A nanobody against a LuxR-type helix-turn-helix protein from Dyadobacter

Target sequence: MSENSLLTFLDNNNSWQDLAQLLRLTKREWEVVVLLSRGLGTSDIATIICVEPKSVDNYRCKIAGKLKLKGRNKLFFYCLYNRDMLEQIYRQLLSI

Starting nanobody (VHH) sequence: QVQLQQSGGGLVQAGGSLRLSCAASGRSGSIFYFGWFRQAPGKEREFVGGIFISPGSTTYADSVRGRFTISRDDAKATVYLQMNSLKPEDTAVYYCATIIVRKYRNGYEFKIIWGQGTQVTVSS

Structure prediction before any mutation:
Amino acid sequence: MSENSLLTFLDNNNSWQDLAQLLRLTKREWEVVVLLSRGLGTSDIATIICVEPKSVDNYRCKIAGKLKLKGRNKLFFYCLYNRDMLEQIYRQLLSI
Amino acid sequence: QVQLQQSGGGLVQAGGSLRLSCAASGRSGSIFYFGWFRQAPGKEREFVGGIFISPGSTTYADSVRGRFTISRDDAKATVYLQMNSLKPEDTAVYYCATIIVRKYRNGYEFKIIWGQGTQVTVSS
Repeated sequence: MSENSLLTFLDNNNSWQDLAQLLRLTKREWEVVVLLSRGLGTSDIATIICVEPKSVDNYRCKIAGKLKLKGRNKLFFYCLYNRDMLEQIYRQLLSI
Repeated sequence: QVQLQQSGGGLVQAGGSLRLSCAASGRSGSIFYFGWFRQAPGKEREFVGGIFISPGSTTYADSVRGRFTISRDDAKATVYLQMNSLKPEDTAVYYCATIIVRKYRNGYEFKIIWGQGTQVTVSS
């Protein structure tokens, strides 16, 4: 029996792509992801979460690495395209 | 420490109905997702349907869509599979599985837990 049969199903049906990778994001990384999904850029995010813009750039790099997204703005468009899914996951993680 | 206890299987004639239950017990984190799978003799385990706990959205395999319905009771941490209009080809061992998530340091961790399986036999 495959150890990851449920996750494989979710990936194959595009219901919740890359769920295993998304569940490995830290709380700070999730804050950045959700704000990106709402269309905010680095400077606006930095203001909202009270860090330097450089720190947001570092978070974006780490997130992109975890999600295996390479290329300029690939993370931003991924977050925009998947906003509903990402917000649903985030709301459930916050309720923990 | 989380365990899934399945119940509700059995023998039924074609056209009949059964309701399967999958109850989570123990403490380890928050239940994120329940999935139902089945495995007929000599075949690979296949997806039947599943539910994300928030917002409660469900997905079904084409072979069961319209006949099977997933519901839940959050107070009991239990998910149900209502199987209507059963056919002999629905005969299988049915498994539930869940994704459990918990806080860990500055992020999250998760694990997948499988239930023990319950036999469903549909006679013609």

The site was a largely helical surface of the target, where leucines lay among charged and polar residues. In the starting design, the binder's CDR1 and CDR2 lay mainly against the target's C-terminal stretch, from Gln88 to Ile96. CDR3 reached that stretch too, along with target Leu7, Ala20, Leu23 and Lys27. Residues are numbered sequentially along each chain, not by an antibody scheme.

All structures and binding changes here were computed from predicted interfaces, and none was measured. Each design was made from the best one so far, called the baseline, and compared with it.

1. The S54K and F110V variant was evaluated, and the predicted verdict was beneficial. In CDR3, Phe110 had rested on target Leu7, Ala20 and Leu23, whereas the smaller valine met Leu23 and Arg24. In CDR2, Lys54 kept the serine's contact and backbone hydrogen bond with target Gln92. The binder's framework Arg45 also gained a backbone hydrogen bond to target Asn13. Valine may have let the loop settle differently, but neither mutation was isolated. Both were carried forward.

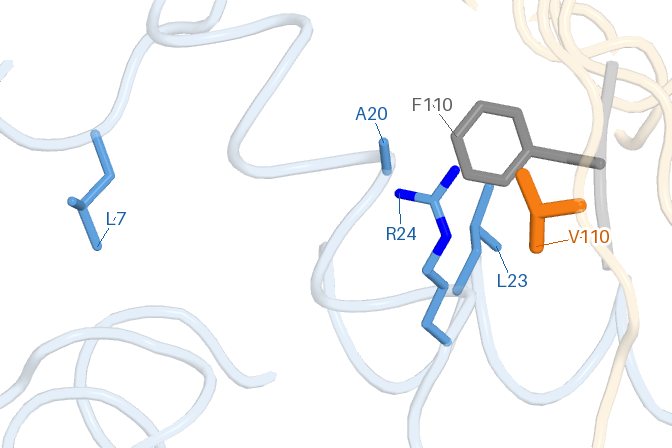
F110V beside target Leu7, Ala20, Leu23 and Arg24, with the old side chain in gray, the new one in orange and target residues in blue. Only one of the repeated predictions is pictured each time, with dashes for its possible hydrogen bonds; the discussion ignores those that don't recur across predictions.

2. With F52V, the binder was predicted to grip the target about as well as the baseline did. In CDR2, Phe52 had lain against target Leu19 and Ile89, and valine moved to Leu6 and Leu10. Binder Thr59 gained a hydrogen bond to target Asp11, while binder Phe32 lost its backbone bond to target Gln92. The exchanges apparently balanced, and the baseline stood.

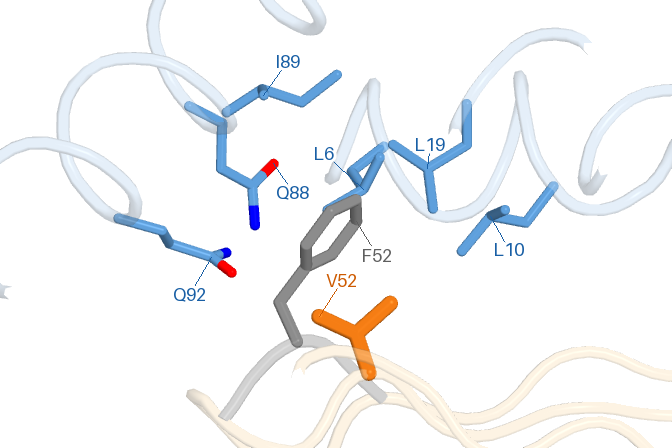
F52V with target Leu6, Leu10, Leu19, Gln88, Ile89 and Gln92.

3. Carrying F32P, Y33I, S57N and V110D, the binder was probably far weaker than the baseline. The prediction gave no reliable complex. In CDR1, Phe32 had covered target Leu23, Ile89, Gln92 and Leu93, and Tyr33 had covered Trp16 and Leu19. Binder Ser57 had hydrogen-bonded to target Gln88. Removing both rings and putting a charge where Val110 had met target Leu23 plausibly spoiled the nonpolar contact. The design was dropped.

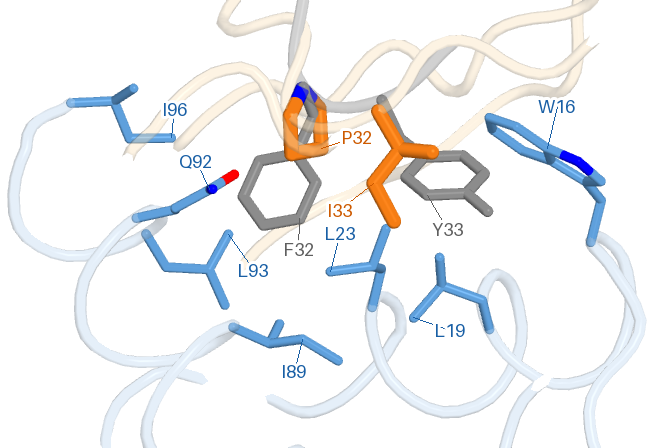
F32P and Y33I with target Trp16, Leu19, Leu23, Ile89, Gln92, Leu93 and Ile96.

4. In the model, the K54I and Y108V variant seemed to bind much less strongly than the baseline. The binder took a different pose, in which Ile54 lacked the lysine's hold on target Gln92 and had no lasting partner. In CDR3, Tyr108 had leaned on target Leu93, but valine ended up at Leu10, Met85 and Gln88. The lost ring may have helped to fix the orientation. Neither mutation was kept.

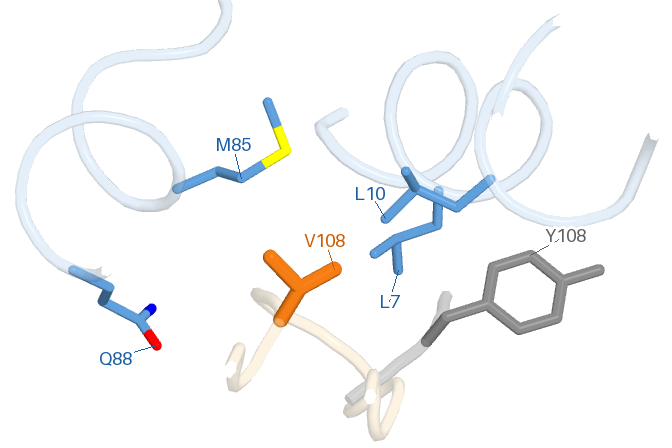
Y108V with target Leu7, Leu10, Met85 and Gln88, the old binder laid onto the new pose.

5. For S30L and A97K, the prediction was a large regression from the baseline. In CDR1, Leu30 made fuller contact with target Ile96 than serine had. At the base of CDR3, Lys97 still met target Trp16, but it put a long, charged chain where a methyl group had sufficed. Binder Lys103 also came close to target Lys27, a pairing of like charges. Crowding and repulsion were both plausible causes, and the baseline was retained.

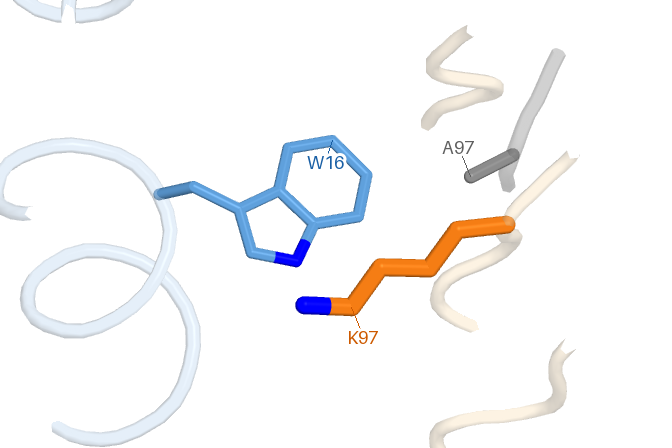
A97K beside target Trp16.

6. The combination of F52L, N106T, Y108F and I112E was flagged as a possible affinity gain. In CDR3, Ile112 had only touched target Trp16. Glutamate hydrogen-bonded to that residue, lay against Ala20 and formed a salt bridge with Arg24, a good chemical match for an indole NH and a nearby positive charge. Phe108 kept the tyrosine's contact with target Leu93 and added Lys27 and Trp30. Thr106 preserved the main-chain hydrogen bond to target Lys27, and Leu52 moved from target Leu19 and Ile89 to Leu6 and Leu10. The credit could not be divided, and all four mutations entered the baseline.

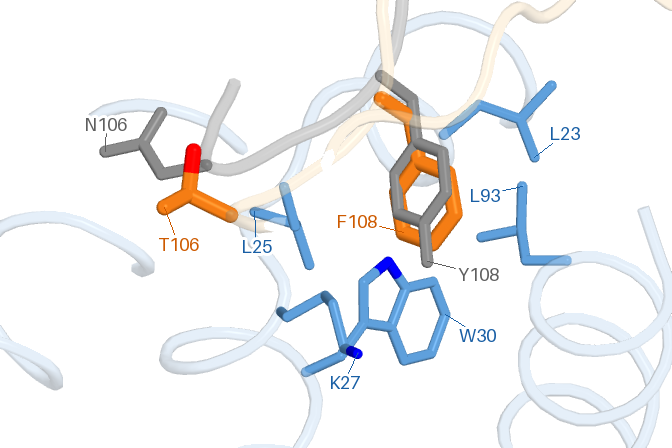
Y108F and N106T with target Leu23, Leu25, Lys27, Trp30 and Leu93.

7. The F32E and E112K variant was judged highly detrimental to predicted binding. No dependable pose emerged. The first mutation put a carboxylate where the binder's ring had met target Leu19, Leu23 and Gln92. The second reversed the charge that had paired with target Arg24. Either could have accounted for the loss, and both were discarded.

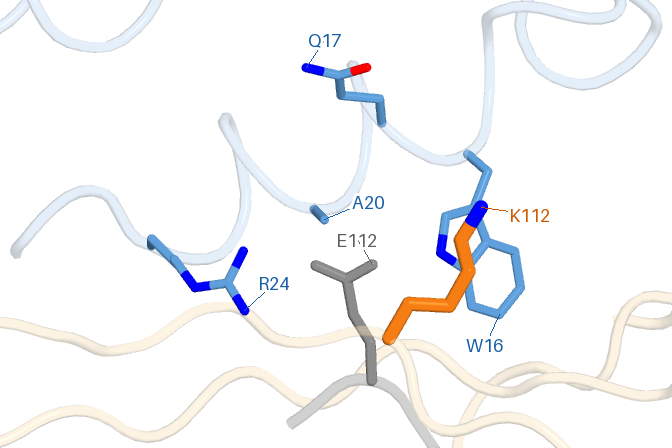
E112K with target Trp16, Gln17, Ala20 and Arg24, the variant laid onto the earlier design's pose.

8. With F32V and I99L, the modelled grip on the target was far worse. Val32 kept target Leu23 but no longer reached Leu19 or Gln92. In CDR3, Leu99 added target Ala20 and Leu23 to the isoleucine's Trp16 and Leu19, while binder Thr59 lost its hydrogen bond to target Asp11. Wider contact at position 99 apparently could not make up for the losses, so the baseline stood.

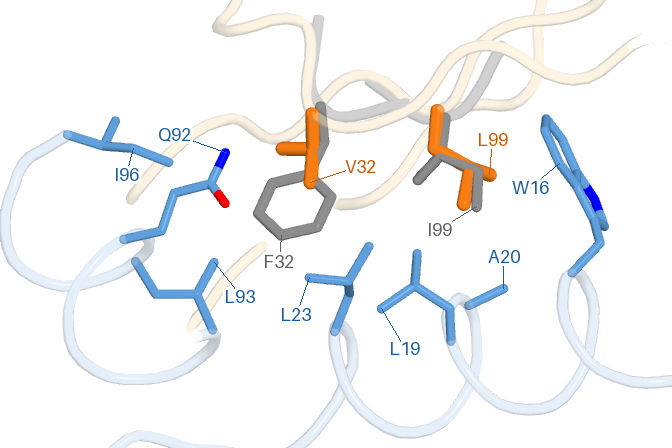
I99L and F32V with target Trp16, Leu19, Ala20, Leu23, Gln92, Leu93 and Ile96.

9. Carrying T58F, V101Y, T106E and E112M, the binder was expected to be much weaker than the baseline. It could not be placed with confidence. Methionine could not reproduce the salt bridge from Glu112 to target Arg24, and tyrosine may have been too large where Val101 had fitted against target Leu93 and Ile96. Binder Thr58 had only grazed target Leu7, and Thr106 had bonded to target Lys27 through its backbone. The set was dropped.

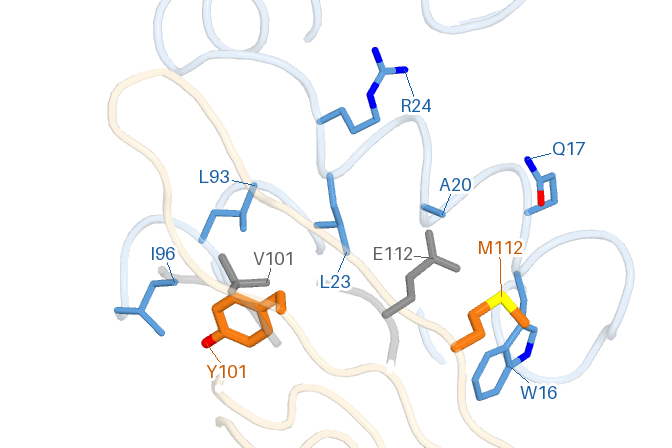
V101Y and E112M with target Trp16, Gln17, Ala20, Leu23, Arg24, Leu93 and Ile96.

10. The G107T variant appeared, by computation, to bind far less strongly than the baseline. This CDR3 glycine had brushed target Thr26 and Lys27, and threonine made similarly faint contact with Arg24, Leu25 and Thr26. Binder Lys103 lost its hydrogen bond to the backbone of target Leu94. A branched residue may have strained this version of the loop, though the contacts hardly explained so large a drop. Glycine stayed in the baseline.

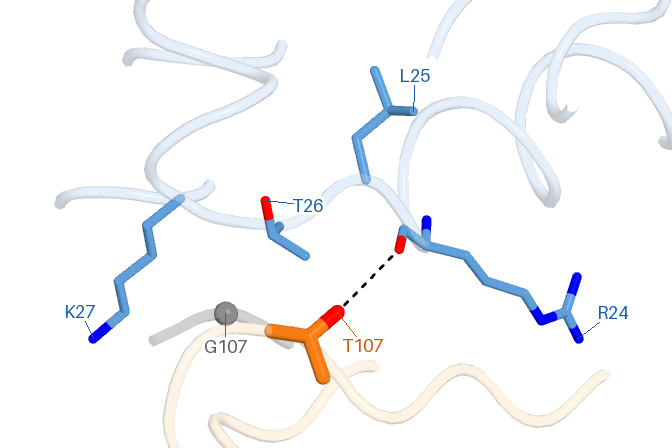
G107T with target Arg24, Leu25, Thr26 and Lys27.

11. For F32Y, L52I, T58E and V110I, the computed result was a large step back from the baseline. No credible complex was found. The changes at binder positions 32, 52 and 110 looked conservative, but all lay against target leucines, where an added hydroxyl, a shifted branch or an extra carbon might have fitted poorly. Glu58 also put a charge near target Leu7. No single cause could be assigned, and none of the mutations was kept.

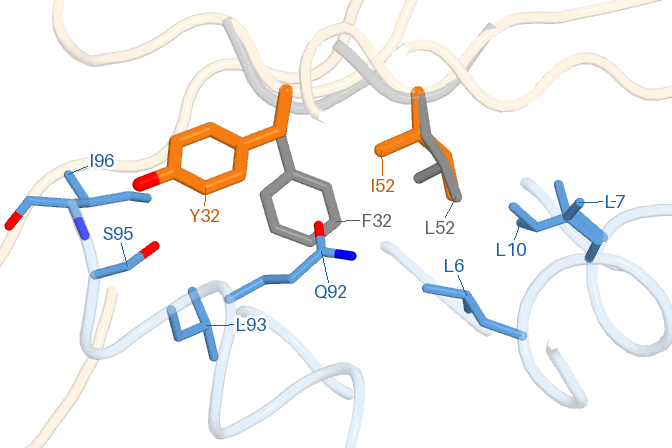
F32Y and L52I with target Leu6, Leu7, Leu10, Gln92, Leu93, Ser95 and Ile96, the variant laid onto the earlier design's pose.

12. Together, Y33N, S57T, V101P and V110L were flagged for a possible large loss of affinity. The pose shifted. Asn33 kept target Trp16 and Leu19 but lost the tyrosine's reach to Leu10, and Thr57 lost the serine's contact with Leu7. Pro101 still met target Leu93 and Ile96. Leu110 remained on target Leu23 and Arg24, but without the valine's backbone hydrogen bond to Arg24. Several small losses may have added up, and the design was set aside.

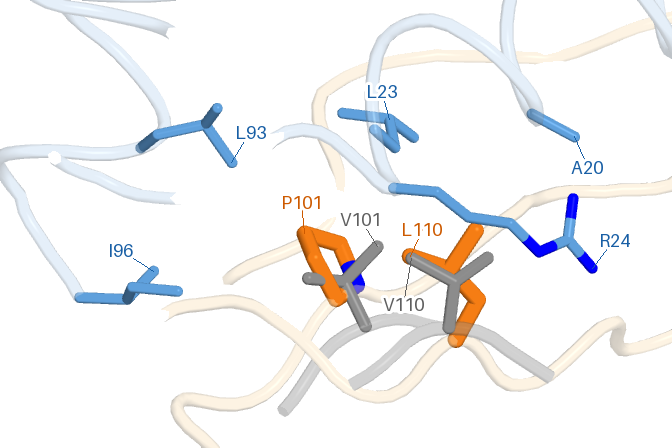
V110L and V101P with target Ala20, Leu23, Arg24, Leu93 and Ile96.

13. The F32Y and G107P variant received a strongly detrimental predicted verdict. Its position on the target was left uncertain. Tyrosine brought a hydroxyl to the binder ring that had lain among target Leu19, Leu23 and Gln92. Proline restricted the CDR3 backbone beside target Thr26 and Lys27. Either could have been costly, and the baseline was unchanged.

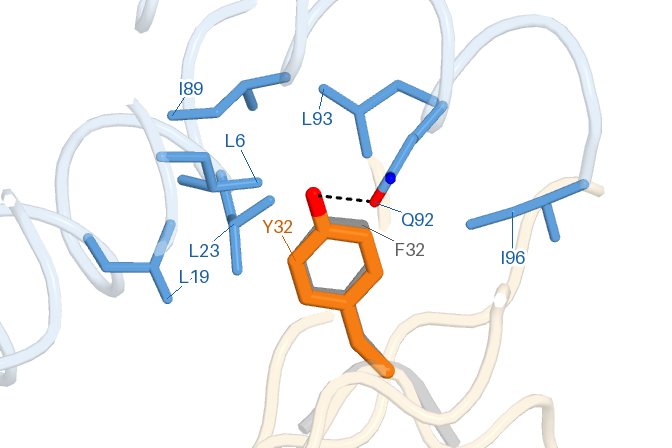
F32Y with target Leu6, Leu19, Leu23, Ile89, Gln92, Leu93 and Ile96.

14. With I99F and G107T, the binder was predicted to hold the target less well. Phe99 spread from target Trp16 and Leu19 onto Ala20 and Leu23, while Thr107, like glycine, scarcely met target Thr26 and Lys27. Binder Phe32 lost target Leu23, perhaps displaced by the new ring, and binder Thr59 lost its bond to target Asp11. The drop was smaller than with G107T alone, so Phe99 was not evidently the culprit. Neither mutation was adopted.

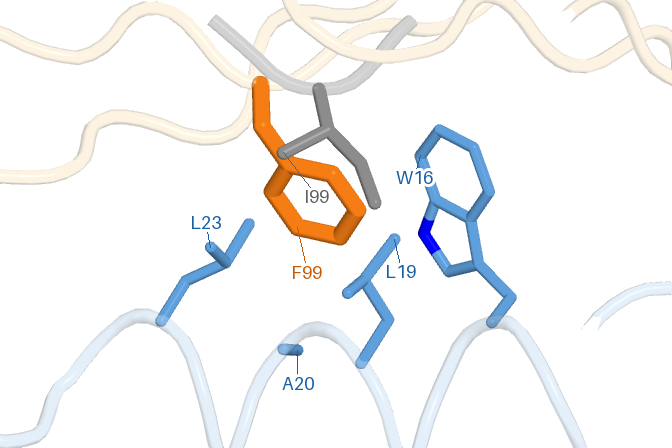
I99F with target Trp16, Leu19, Ala20 and Leu23.

15. Carrying G29S, the binder was probably weaker than the baseline in the model. Neither glycine nor serine at this CDR1 position made lasting contact with the target, but the neighboring Ser30 lost its contact with target Ile96. The effect was presumably indirect, perhaps through a backbone shape that glycine adopted more easily. Glycine was retained.

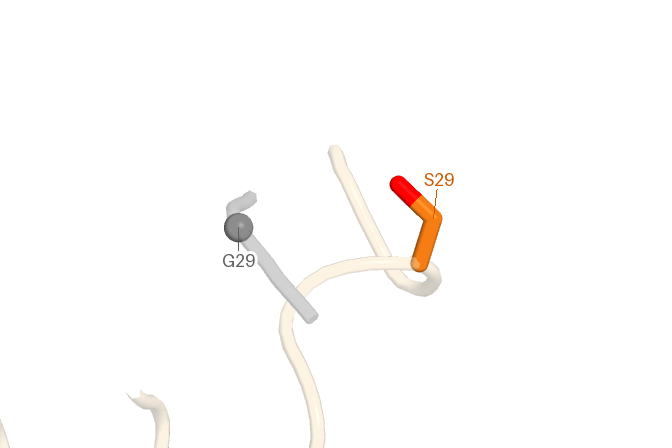
G29S, with the old binder laid onto the new pose and no target residue close enough to be drawn.

16. The variant with I100T, K103S, R105E and G107T seemed to bind more strongly than the baseline, according to the prediction. Binder Lys103 had hydrogen-bonded to the backbone of target Leu94 and Ile96, whereas serine bonded to target Lys27. Glu105 and Thr107 stayed at the fringe of that lysine, and position 100 remained without a steady partner. Removing two positive charges and adding a negative one may have suited this basic part of the target. G107T had been unfavorable alone, so its effect apparently depended on the surrounding loop. All four mutations were carried forward.

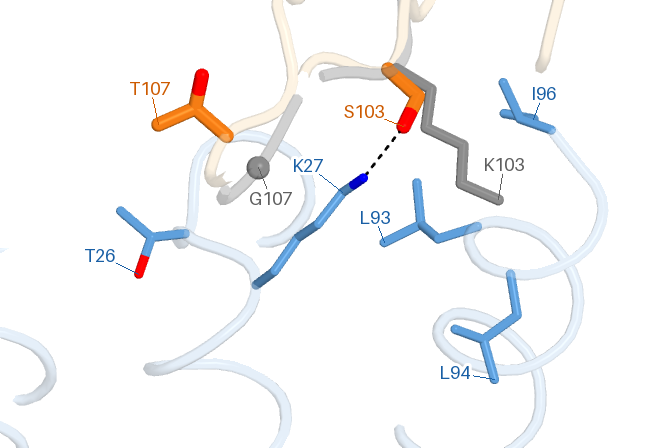
K103S and G107T with target Thr26, Lys27, Leu93, Leu94 and Ile96.

17. For Y33R, T58S, T59L and S103Q, the model indicated a large regression from the baseline. Arg33 lost target Leu10 and brought a charge against Trp16 and Leu19. Leu59 touched target Leu10 and Asp11 but could not form the threonine's hydrogen bond, and Ser58 lost a faint contact with target Leu7. Gln103 kept the bond to target Lys27 and added others to the backbone of Leu93 and Ile96. Those gains apparently did not offset the losses, which included the salt bridge from binder Glu112 to target Arg24. The baseline stood.

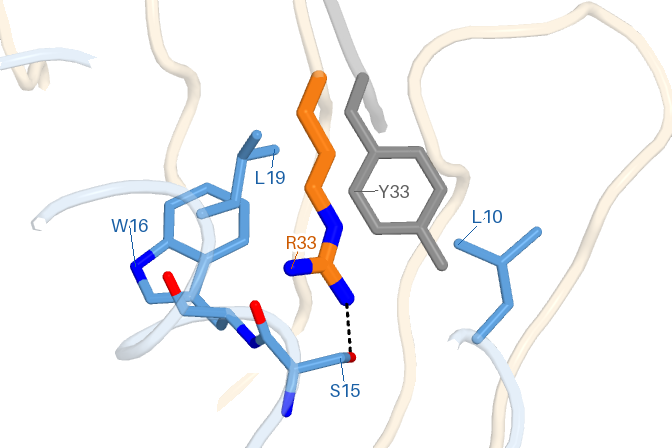
Y33R with target Leu10, Ser15, Trp16 and Leu19.

18. The set F32Y, P55T, I99D and F108W was flagged for a possible steep fall in affinity. No trustworthy pose was obtained. Asp99 placed a charge where isoleucine had covered target Trp16 and Leu19, which was probably costly. Tyr32 again added a hydroxyl near target leucines, and Trp108 enlarged a ring that had fitted among target Lys27, Trp30 and Leu93. Binder Pro55 had made no steady contact. The design was dropped.

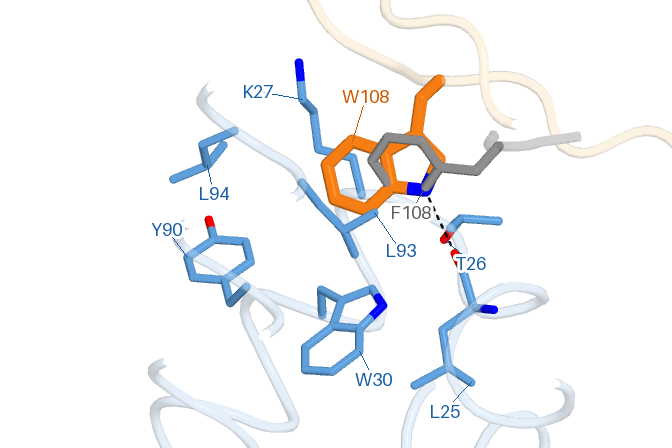
F108W with target Leu25, Thr26, Lys27, Trp30, Tyr90, Leu93 and Leu94.

19. The F34V variant was evaluated, and the predicted verdict was beneficial. Phe34, in CDR1, had made no lasting contact with the target, and valine only grazed target Trp16. Binder Ser103 gained contact with target Ile96, while binder Ser30, Thr59 and Val101 each lost some packing. The contacts did not explain the gain, which may have come from adjustment within the nanobody. The mutation was kept.

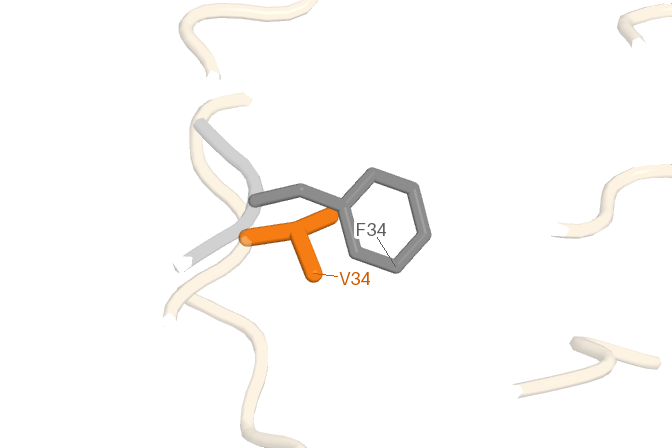
F34V, with no target residue close enough to be drawn.

Design 19 was the best overall. It carried F34V, F52L, S54K, I100T, K103S, R105E, N106T, G107T, Y108F, F110V and I112E, and was predicted to bind far better than the starting nanobody, with a confidently modelled interface.

Final sequence: QVQLQQSGGGLVQAGGSLRLSCAASGRSGSIFYVGWFRQAPGKEREFVGGILIKPGSTTYADSVRGRFTISRDDAKATVYLQMNSLKPEDTAVYYCATITVRSYETTFEVKEIWGQGTQVTVSS

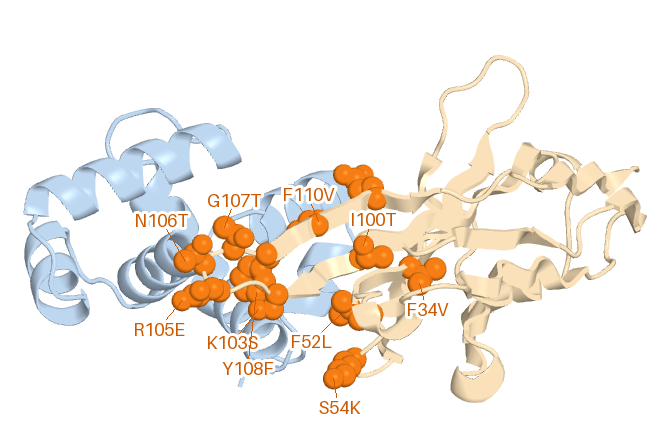
The whole final complex, with the target in pale blue, the binder in pale orange and the side chains that differ from the start as orange spheres.

The predictions favored a nonpolar center on the binder. Phe32 lay on target Leu19, Leu23 and Gln92, and Tyr33 on target Leu10, Trp16 and Leu19. Binder Phe37, Ala97 and Ile99 completed the cover of target Trp16. Further out, the favored residues were a phenylalanine at 108 against target Lys27, Trp30 and Leu93, compact valines at 101 and 110 against target Ile96 and Leu23 respectively, and a leucine at 52 against target Leu6 and Leu10. Valine was also preferred to phenylalanine at 34, just off the interface.

Around this center, the predictions favored matched polar partners. Binder Glu112 paired with target Trp16 and Arg24, binder Thr59 and Arg65 with target Asp11, and the backbone of Lys54 with target Gln92. Binder Ser103 and the backbone at 104 and 106 hydrogen-bonded to target Lys27, in a loop that fared better with less positive charge.

The predictions disfavored designs that replaced Phe32 or Tyr33, put charge at binder positions 97, 99 or 110, or gave up Glu112. Most of that evidence came from combined mutations, so it applied less firmly to any one residue. Loop glycines also called for care: serine at 29 was predicted to weaken binding, and threonine at 107 was accepted only when its neighbors changed with it.